# Mutating an antibody Fv against a glutaredoxin-like protein

The target is a glutaredoxin-like protein from Actinomycetes: MADSQASTSPQSSDRQAIEVYWRPGCPFCRRLMRALRGSGLTLREVNIWEDAEAAARVRSVADGNETVPTVFIGDRALVNPSSRQVFAAIGHQPPPRLWDRLRGR

The starting Fv, with its heavy and light chains each numbered sequentially: VH: QVQLVQSGAEVKKPGSSVKVSCKASGGTFNNYIMSWVRQAPGQGLEWMGSIAHSYGDANYAQKFQGRVTITADESTSTAYMELSSLRSEDTAVYYCAREPSNGLKHWGQGTLVTVSS VL: DIQMTQSPSSVSASVGDRVTITCRASQGIKRALNWYQQKPGKAPKLLIYASSNLQSGVPSRFSGSGSGTDFTLTISSLQPEDFATYYCQQSFNLWTFGQGTKVEIK

Predicted structure:
């Protein structure tokens, strides 16, 4: 009988909710979210212009500024991170960039 | 706390290029976008382009597309703006300015570039 | 490109006056509008971001309002140190500055 407990490691990574705080018209938000989605990650995307508590949460970690994109992994905050920095923070190995180019436009 | 120090004034001939540097101190490099803004004598502010991180994610104003290249070196906390095919109309003070996407909070001191024949 | 039009081009006002500067976008930009102050020979200083948020360290006599295409910067009681040129800037699609409004104290 296979031990299904050996396969519960994916459930621990599912508890690392990845929240991307963004605003309309932010080109760096769009680039980051595209890169994170292209890696197969599931994101909770929060528009801070439609959520005053979300805007306040960003200000609490960005020196009082509404800096976006800001990524939360649980209580850990990454202010204006690259996708590489997000991957490093969660221990994720993204697909190679060459593979992404070969998939085309 | 963040300070942006730009390279010194330059005098250039038409048709040449200029490369202005902007060194940042203070803050963390993962929470900034570096923008370049110029101001001709007696004129208003004009955005040229912006870069997020050194991996080449730059955006340019259409007016400067093809003439401007913005780069950054995270290891030295330095951004660069290079403007080619200079004309007399490019005489201006060139500023670097830093803040994530909702306002330019920190500004360099400006670099005067004079283009004269 | 989104064009930003400021009015007036200049204003001459007395200390204590209420000064209003408007900025209009050529298309909707939601709240993606910033205001800057620039004094002669100095780099610009951020006053207001995202239409109405006062930047830290900026006096409370400065306020911003608006959404969509029409935006206003208000100085409720003009002080001698408020002599400067004021710029709006959209950050909705790339970045574009208005042409500026010069405020002179008389």
């Amino acid at each position: 009988m296979a031990d299904s407990q050996a396969s519960t490691s994916p459930q621990s990574s599912d508890r690392q909710a990845i929240e991307v705080y963004w605003r309309p018209g932010c080109p760096f938000c769009r680039r980051l979210m595209r890169a994170l989605r292209g890696s197969g990650l599931t994101l909770r995307e929060v528009n801070i212009w439609e959520d005053a508590e979300a805007a306040a949460r960003v200000r609490s970690v960005a020196d009082g500024n509404e800096t976006v994109p800001t990524v939360f992994i649980g209580d850990r905050a990454l202010v204006n991170p690259s996708s590489r920095q997000v991957f490093a923070a969660i221990g994720h190995q993204p697909p190679p960039r060459l593979w992404d180019r070969l998939r085309g436009r | 706390q963040v300070q942006l120090v730009q390279s010194g004034a330059e005098v250039k001939k038409p048709g040449s290029s200029v490369k202005v540097s902007c060194k940042a101190s203070g803050g963390t490099f993962n929470n900034y976008i570096m923008s370049w803004v110029r101001q001709a004598p007696g004129q208003g502010l004009e955005w040229m382009g912006s870069i997020a991180h050194s991996y080449g994610d730059a955006n340019y104003a259409q007016k400067f597309q093809g003439r401007v290249t913005i780069t950054a070196d995270e290891s030295t906390s330095t951004a660069y703006m290079e403007l080619s095919s200079l004309r007399s109309e490019d005489t201006a003070v060139y500023y670097c300015a830093r803040e994530p996407s909702n306002g330019l909070k920190h500004w360099g001191q400006g670099t005067l570039v004079t283009v004269s024949s | 490109d989104i064009q930003m039009t400021q009015s007036p081009s200049s204003v001459s006002a007395s200390v204590g006056d209420r000064v209003t500067i408007t900025c209009r976008a050529s298309q909707g930009i939601k709240r993606a509008l910033n205001w800057y102050q620039q004094k002669p020979g100095k780099a610009p200083k951020l006053l207001i971001y995202a239409s109405s948020n006062l930047q830290s360290g900026v006096p409370s006599r400065f306020s911003g309002s608006g959404s969509g295409t029409d935006f206003t910067l208000t100085i409720s009681s003009l002080q001698p140190e408020d002599f400067a040129t004021y710029y709006c800037q959209q950050s909705f699609n790339l970045w574009t500055f208005g042409q500026g409004t010069k405020v002179e104290i008389k």

All structures and outcomes here are computed predictions, and none has been measured in an experiment.

1. Heavy H53→Y + light A32→W + light N53→F makes binding much less likely, by the model. Light A32 originally rests against target W49, where tryptophan may be too bulky, while the other two positions make little or no contact. The variant has no reliable pose to confirm this crowding.

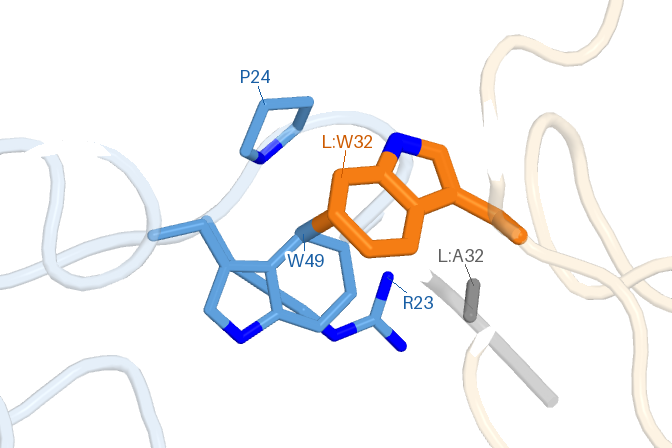
Light A32→W near target R23, P24 and W49, with the old side chain gray, the new one orange and target residues blue. Dashes in these pictures mark polar contacts in a single prediction; the text counts only contacts that most of the models share.

2. Heavy Y55→M + heavy N102→D is expected to make little difference, and the starting design remains the running best. Methionine trades the tyrosine's contacts with target R31 and S82 for F28 and P69, and the aspartate settles against target R23. These gains and losses may roughly cancel.

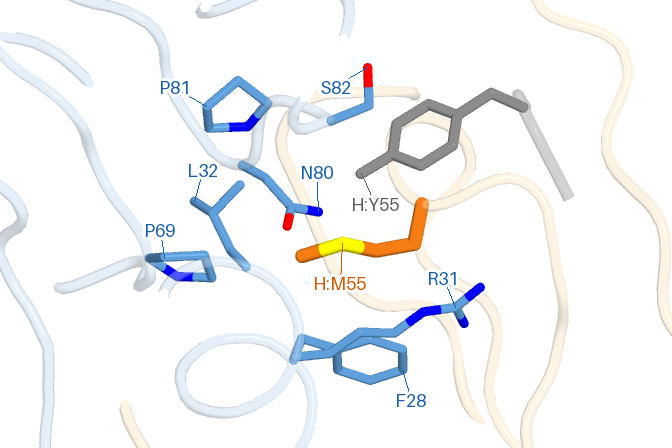
Heavy Y55→M among target F28, R31, P69 and S82, with the old binder laid onto the new pose.

3. Light I29→F + light S91→A + light F92→R is expected to hurt. Beforehand, light F92 covers target P24 and G25, and the light S91 backbone hydrogen-bonds to target R23. Arginine may suit that proline surface less well than a ring does, although the new pose is uncertain.

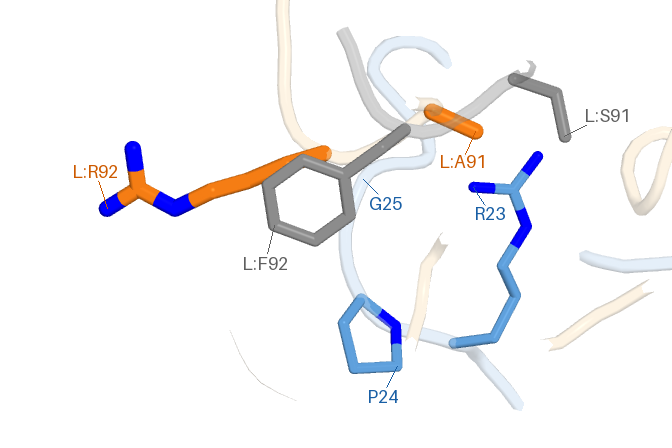
Light F92→R + light S91→A beside target R23, P24 and G25.

4. With heavy P100→N + heavy S101→I, the model finds binding less likely. The original proline only grazes target T67, and the serine has no stable partner. The variant cannot be placed reliably, so contacts do not explain the decline.

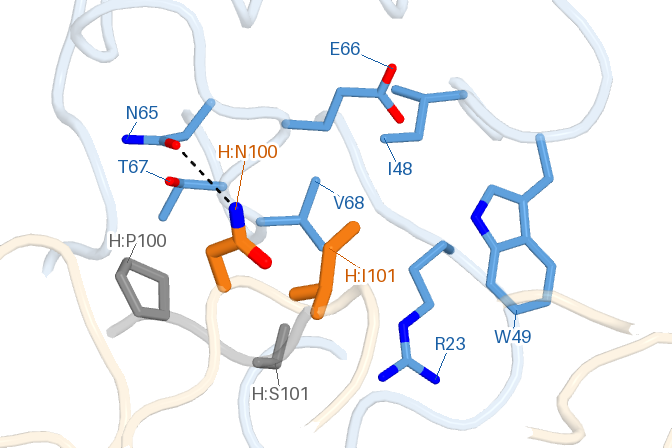
Heavy P100→N + heavy S101→I near target W49, N65, E66 and T67.

5. Heavy N30→S + heavy N102→F + light Q55→A lowers the modelled likelihood of binding. Of the original residues, only heavy N102 reaches the target, brushing R23 and E66. A wholly nonpolar ring may be a poor neighbour for these charges, but its placement is unresolved.

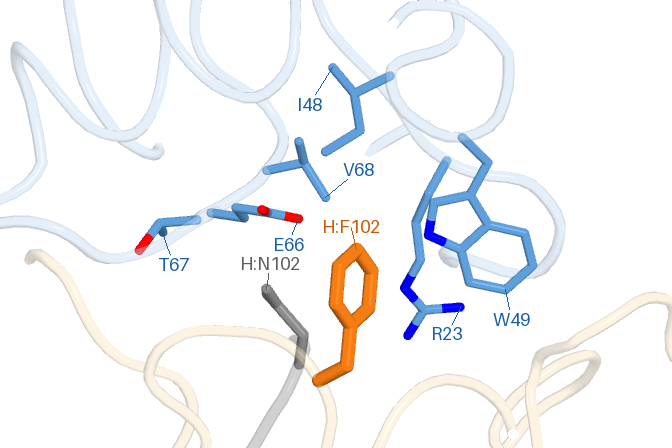
Heavy N102→F near target R23, W49 and E66.

6. Heavy Y55→F + heavy D57→N + heavy S101→A is expected to hurt. Heavy Y55 and D57 both lie against target R31 in the running best, with the aspartate forming a salt bridge. Neutral asparagine cannot keep that charge pairing, a plausible cost, though no dependable pose emerges.

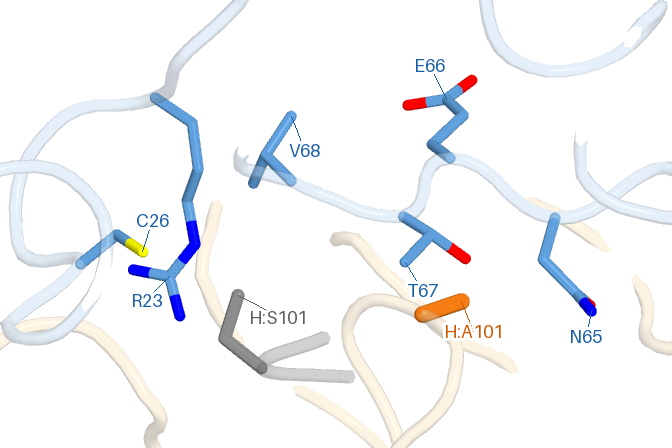
Heavy S101→A near target N65, E66 and T67, with the variant laid onto the earlier pose.

7. Heavy P100→F + light S91→Q + light N93→D is more likely to bind, by the model, and becomes the running best. Heavy F100 lies against target N65 and E66, where proline hardly reached the surface, and neighbouring heavy S101 gains hydrogen bonds to target W49 and E66. Light Q91 keeps the backbone bond to target R23 and adds contact with W49, while light D93 has no steady partner. The longer side chains probably help both CDR3 loops engage.

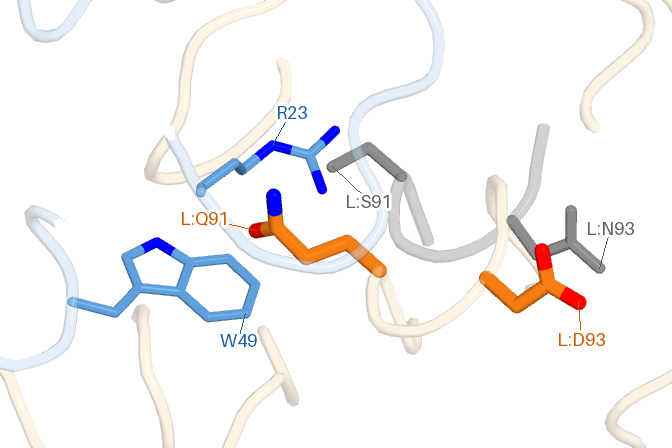
Light S91→Q + light N93→D with target R23 and W49.

8. Heavy I33→V + light A32→L + light L94→P is expected to hurt greatly. The original residues touch target F28 and N80, W49, and P27, respectively. Valine offers less nonpolar surface, leucine adds bulk and proline constrains the backbone. Without a trustworthy pose, any of them could be responsible.

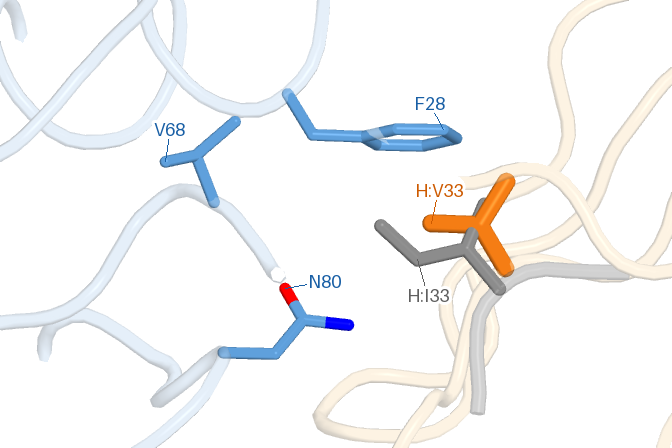
Heavy I33→V beside target F28, V68 and N80.

9. Heavy I33→E + light A32→L leaves the design far less likely to bind, by the model. The pose is unresolved, but glutamate would put a charge where isoleucine meets the ring of target F28. Steps 1, 8 and 9 all enlarge light A32 and fare badly, suggesting limited room beside target W49, although none isolates that change.

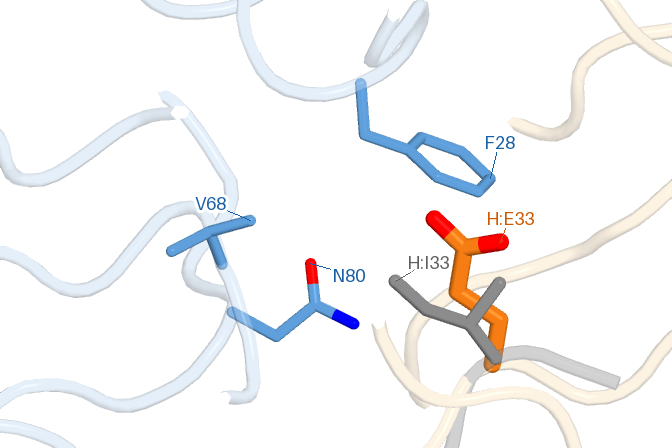
Heavy I33→E beside target F28, V68 and N80.

10. Heavy S50→D + heavy A52→D + heavy S101→T is expected to hurt severely. The Fv adopts a different pose, with the two aspartates pairing with target R30 and R31 in place of the old contacts with F28. Heavy T101 leaves target W49 and E66 for R23, C26 and V68. New salt bridges apparently cannot repay the loss of the earlier fit.

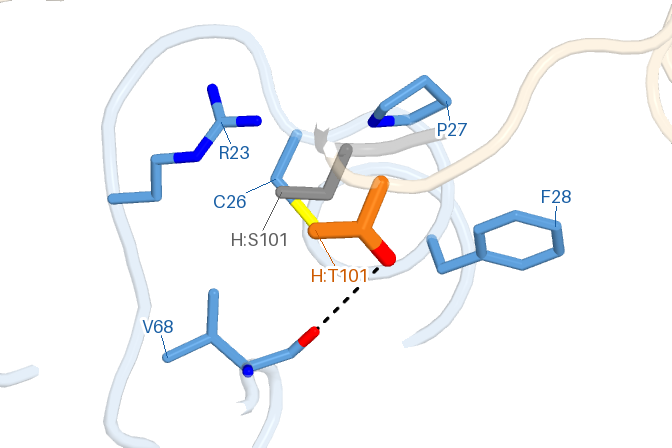
Heavy S101→T near target R23, C26 and V68, with the old binder laid onto the new pose.

11. Heavy S101→N + heavy N102→Y + light F92→Y is expected to help, and all three mutations are carried forward. In a shifted pose, heavy N101 gives up serine's bonds to target W49 and bonds to N65 and the backbone of G64 and E66. Heavy Y102 both contacts and hydrogen-bonds to target W49 and E66, where asparagine only leaned on E66. Light Y92 turns a glancing touch into packing against target P24, G25 and W49, and its backbone bonds to R23. Tyrosine's ring and hydroxyl seem well matched to this partly aromatic, partly polar surface.

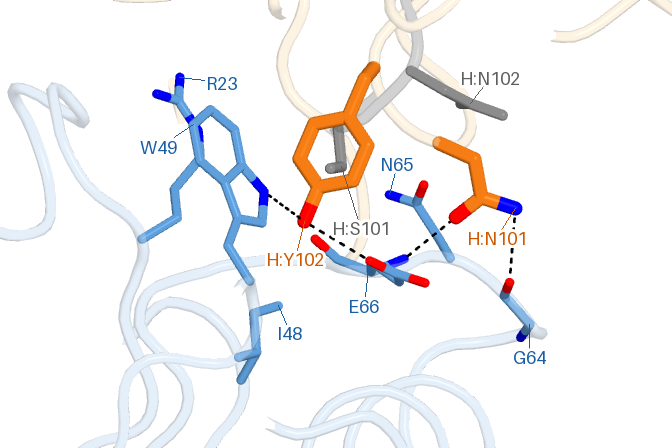
Heavy S101→N + heavy N102→Y among target W49, G64, N65 and E66, with the old binder laid onto the new pose.

12. Heavy Y55→S + light K30→R raises the modelled likelihood of binding and gives a new running best. The tyrosine by now only skims target Q85, whereas serine nestles against P81 and S82 and makes a backbone-to-backbone hydrogen bond with N80. Its small size may let the loop approach more closely. Light R30 keeps lysine's contact with target W49 and adds P24, so either mutation could contribute.

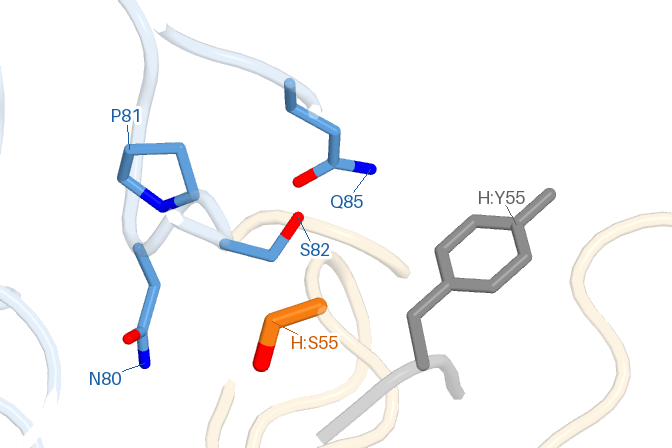
Heavy Y55→S beside target N80, P81, S82 and Q85.

13. Heavy N31→W + light L94→F + light W95→A leaves predicted binding about the same and is not kept. Heavy W31 exchanges hydrogen bonds to target D63 and T67 for broader packing across V61 to D63. Light F94 stays on target P27, while light A95 loses tryptophan's contacts with target P27 and F28. Added packing may offset the losses.

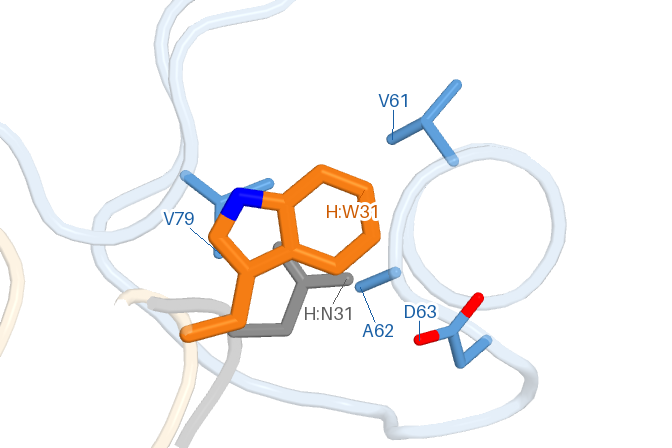
Heavy N31→W against target V61, A62, D63 and V79.

14. After light Y92→R + light L94→E, the model finds binding much less likely. Of the tyrosine's partners, arginine retains only target G25, and glutamate gives up leucine's contact with target P27. Heavy S55 also loses its bond to target N80. Charged side chains appear to be poor covers for these target prolines.

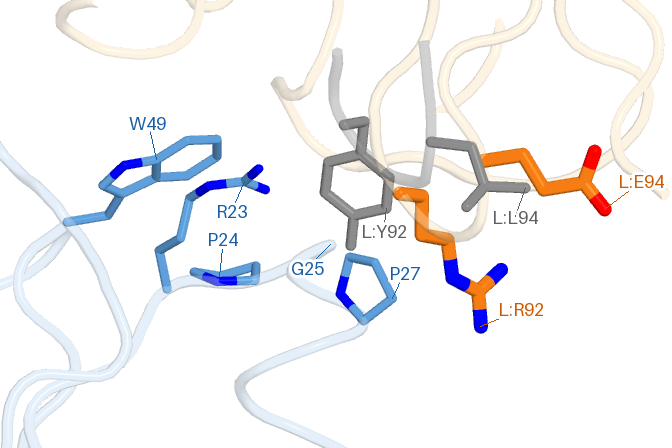
Light Y92→R + light L94→E near target P24, G25, P27 and W49.

15. Heavy Y102→G + light Y92→F + light D93→N is expected to hurt badly. Glycine abandons target W49 and E66, phenylalanine holds only target P24, and asparagine loses a salt bridge that light D93 now makes with target R30. The size of the decline probably reflects several interactions disappearing together.

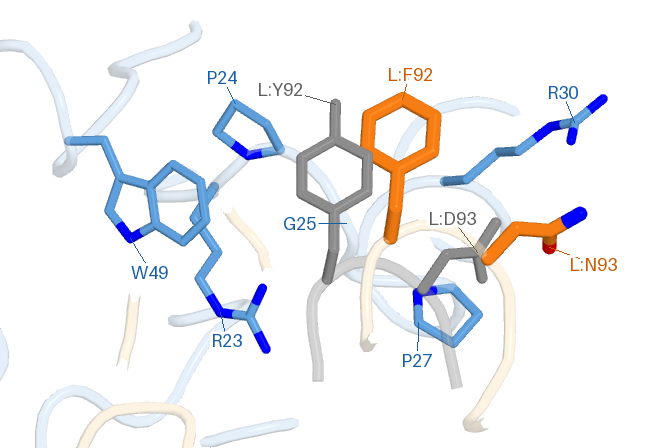
Light Y92→F + light D93→N near target R23, P24, R30 and W49.

16. Heavy D57→M + heavy A58→L + heavy Y102→M is far less likely to bind, by the model. Heavy M57 still touches target F28 and R31 but forms no salt bridge, while heavy L58 preserves a backbone bond to target R31. Heavy M102 touches target W49 without tyrosine's hydrogen bonds. Nonpolar contact alone seems insufficient at one or both methionine sites.

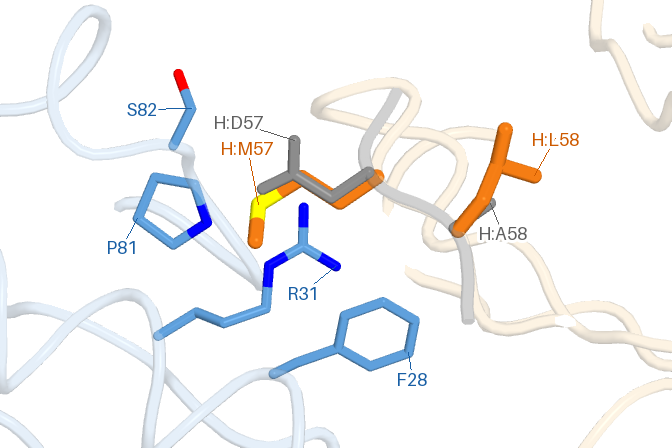
Heavy D57→M + heavy A58→L beside target F28, R31, P81 and S82.

17. Heavy Y32→A + heavy N101→S + heavy Y102→L sharply reduces the modelled chance of binding. Alanine loses the hold on target D63 and N65. Serine merely rests against target E66, without asparagine's bonds along that loop, and leucine keeps only the packing against target W49. The lost hydrogen bonds are a likely cause.

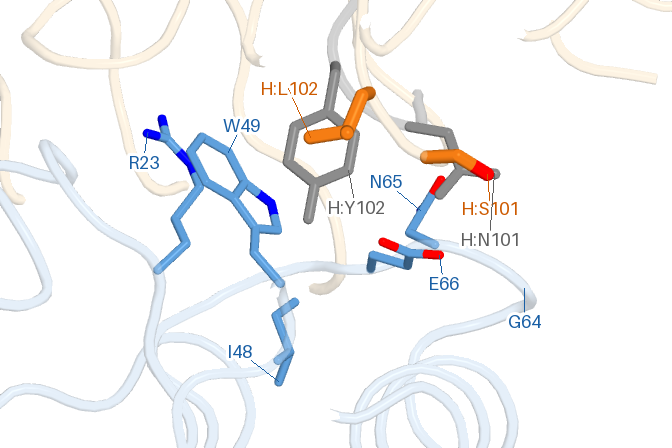
Heavy N101→S + heavy Y102→L among target W49, G64, N65 and E66.

18. Heavy I51→V + heavy A52→G + heavy S55→R is expected to hurt. Valine, like isoleucine, scarcely meets target F28, while glycine loosens alanine's contact with target F28 and N80. Arginine spreads over more surface than serine, but loses the backbone bond to target N80 and lies close to target R31, which may repel it.

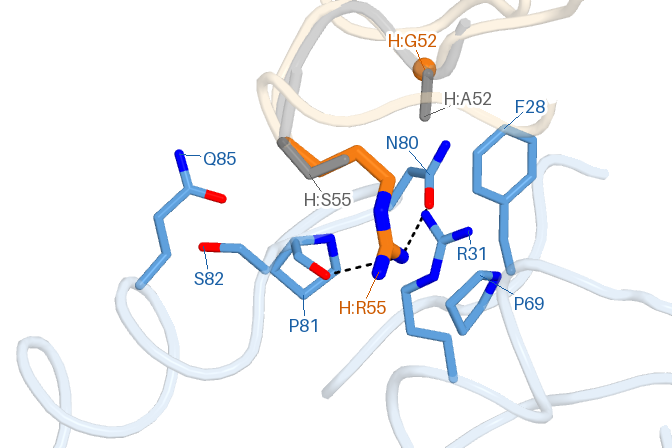
Heavy A52→G + heavy S55→R near target F28, R31, N80 and S82.

The best design overall comes from step 12 and is far more likely to bind than the start, by the model. It carries heavy Y55→S + P100→F + S101→N + N102→Y and light K30→R + S91→Q + F92→Y + N93→D.

Its sequence: VH: QVQLVQSGAEVKKPGSSVKVSCKASGGTFNNYIMSWVRQAPGQGLEWMGSIAHSSGDANYAQKFQGRVTITADESTSTAYMELSSLRSEDTAVYYCAREFNYGLKHWGQGTLVTVSS VL: DIQMTQSPSSVSASVGDRVTITCRASQGIRRALNWYQQKPGKAPKLLIYASSNLQSGVPSRFSGSGSGTDFTLTISSLQPEDFATYYCQQQYDLWTFGQGTKVEIK

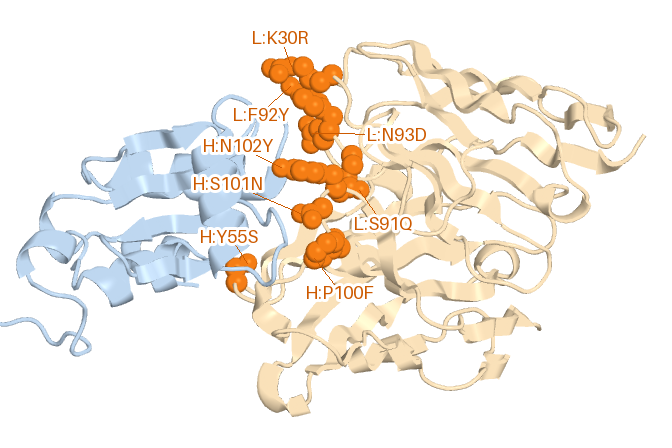
The final complex, with the target pale blue, the binder pale orange and side chains that differ from the start as orange spheres.

Because the mutations come in groups, preferences at single positions are inferences. Around target W49 and G64 to E66, the predictions favor rings combined with hydrogen bonding: phenylalanine at heavy 100, asparagine at heavy 101 and tyrosine at heavy 102. Along target R23 to R30, they favor light Q91 and Y92, an acidic light D93 and a nonpolar residue at light 94, with light R30 reaching target P24. On the other side of the site, heavy I33 and A52 supply nonpolar cover for target F28, heavy D57 pairs with target R31, and a small heavy S55 fits against target N80 to S82. Heavy N31 and Y32 add hydrogen bonds to target D63.

The predictions disfavor bulk at light 32, charges at heavy 33 and 52 or light 92 and 94, and arginine at heavy 55. They also disfavor removing the charge from heavy 57 or leaving heavy 102 without a side chain that can hydrogen-bond.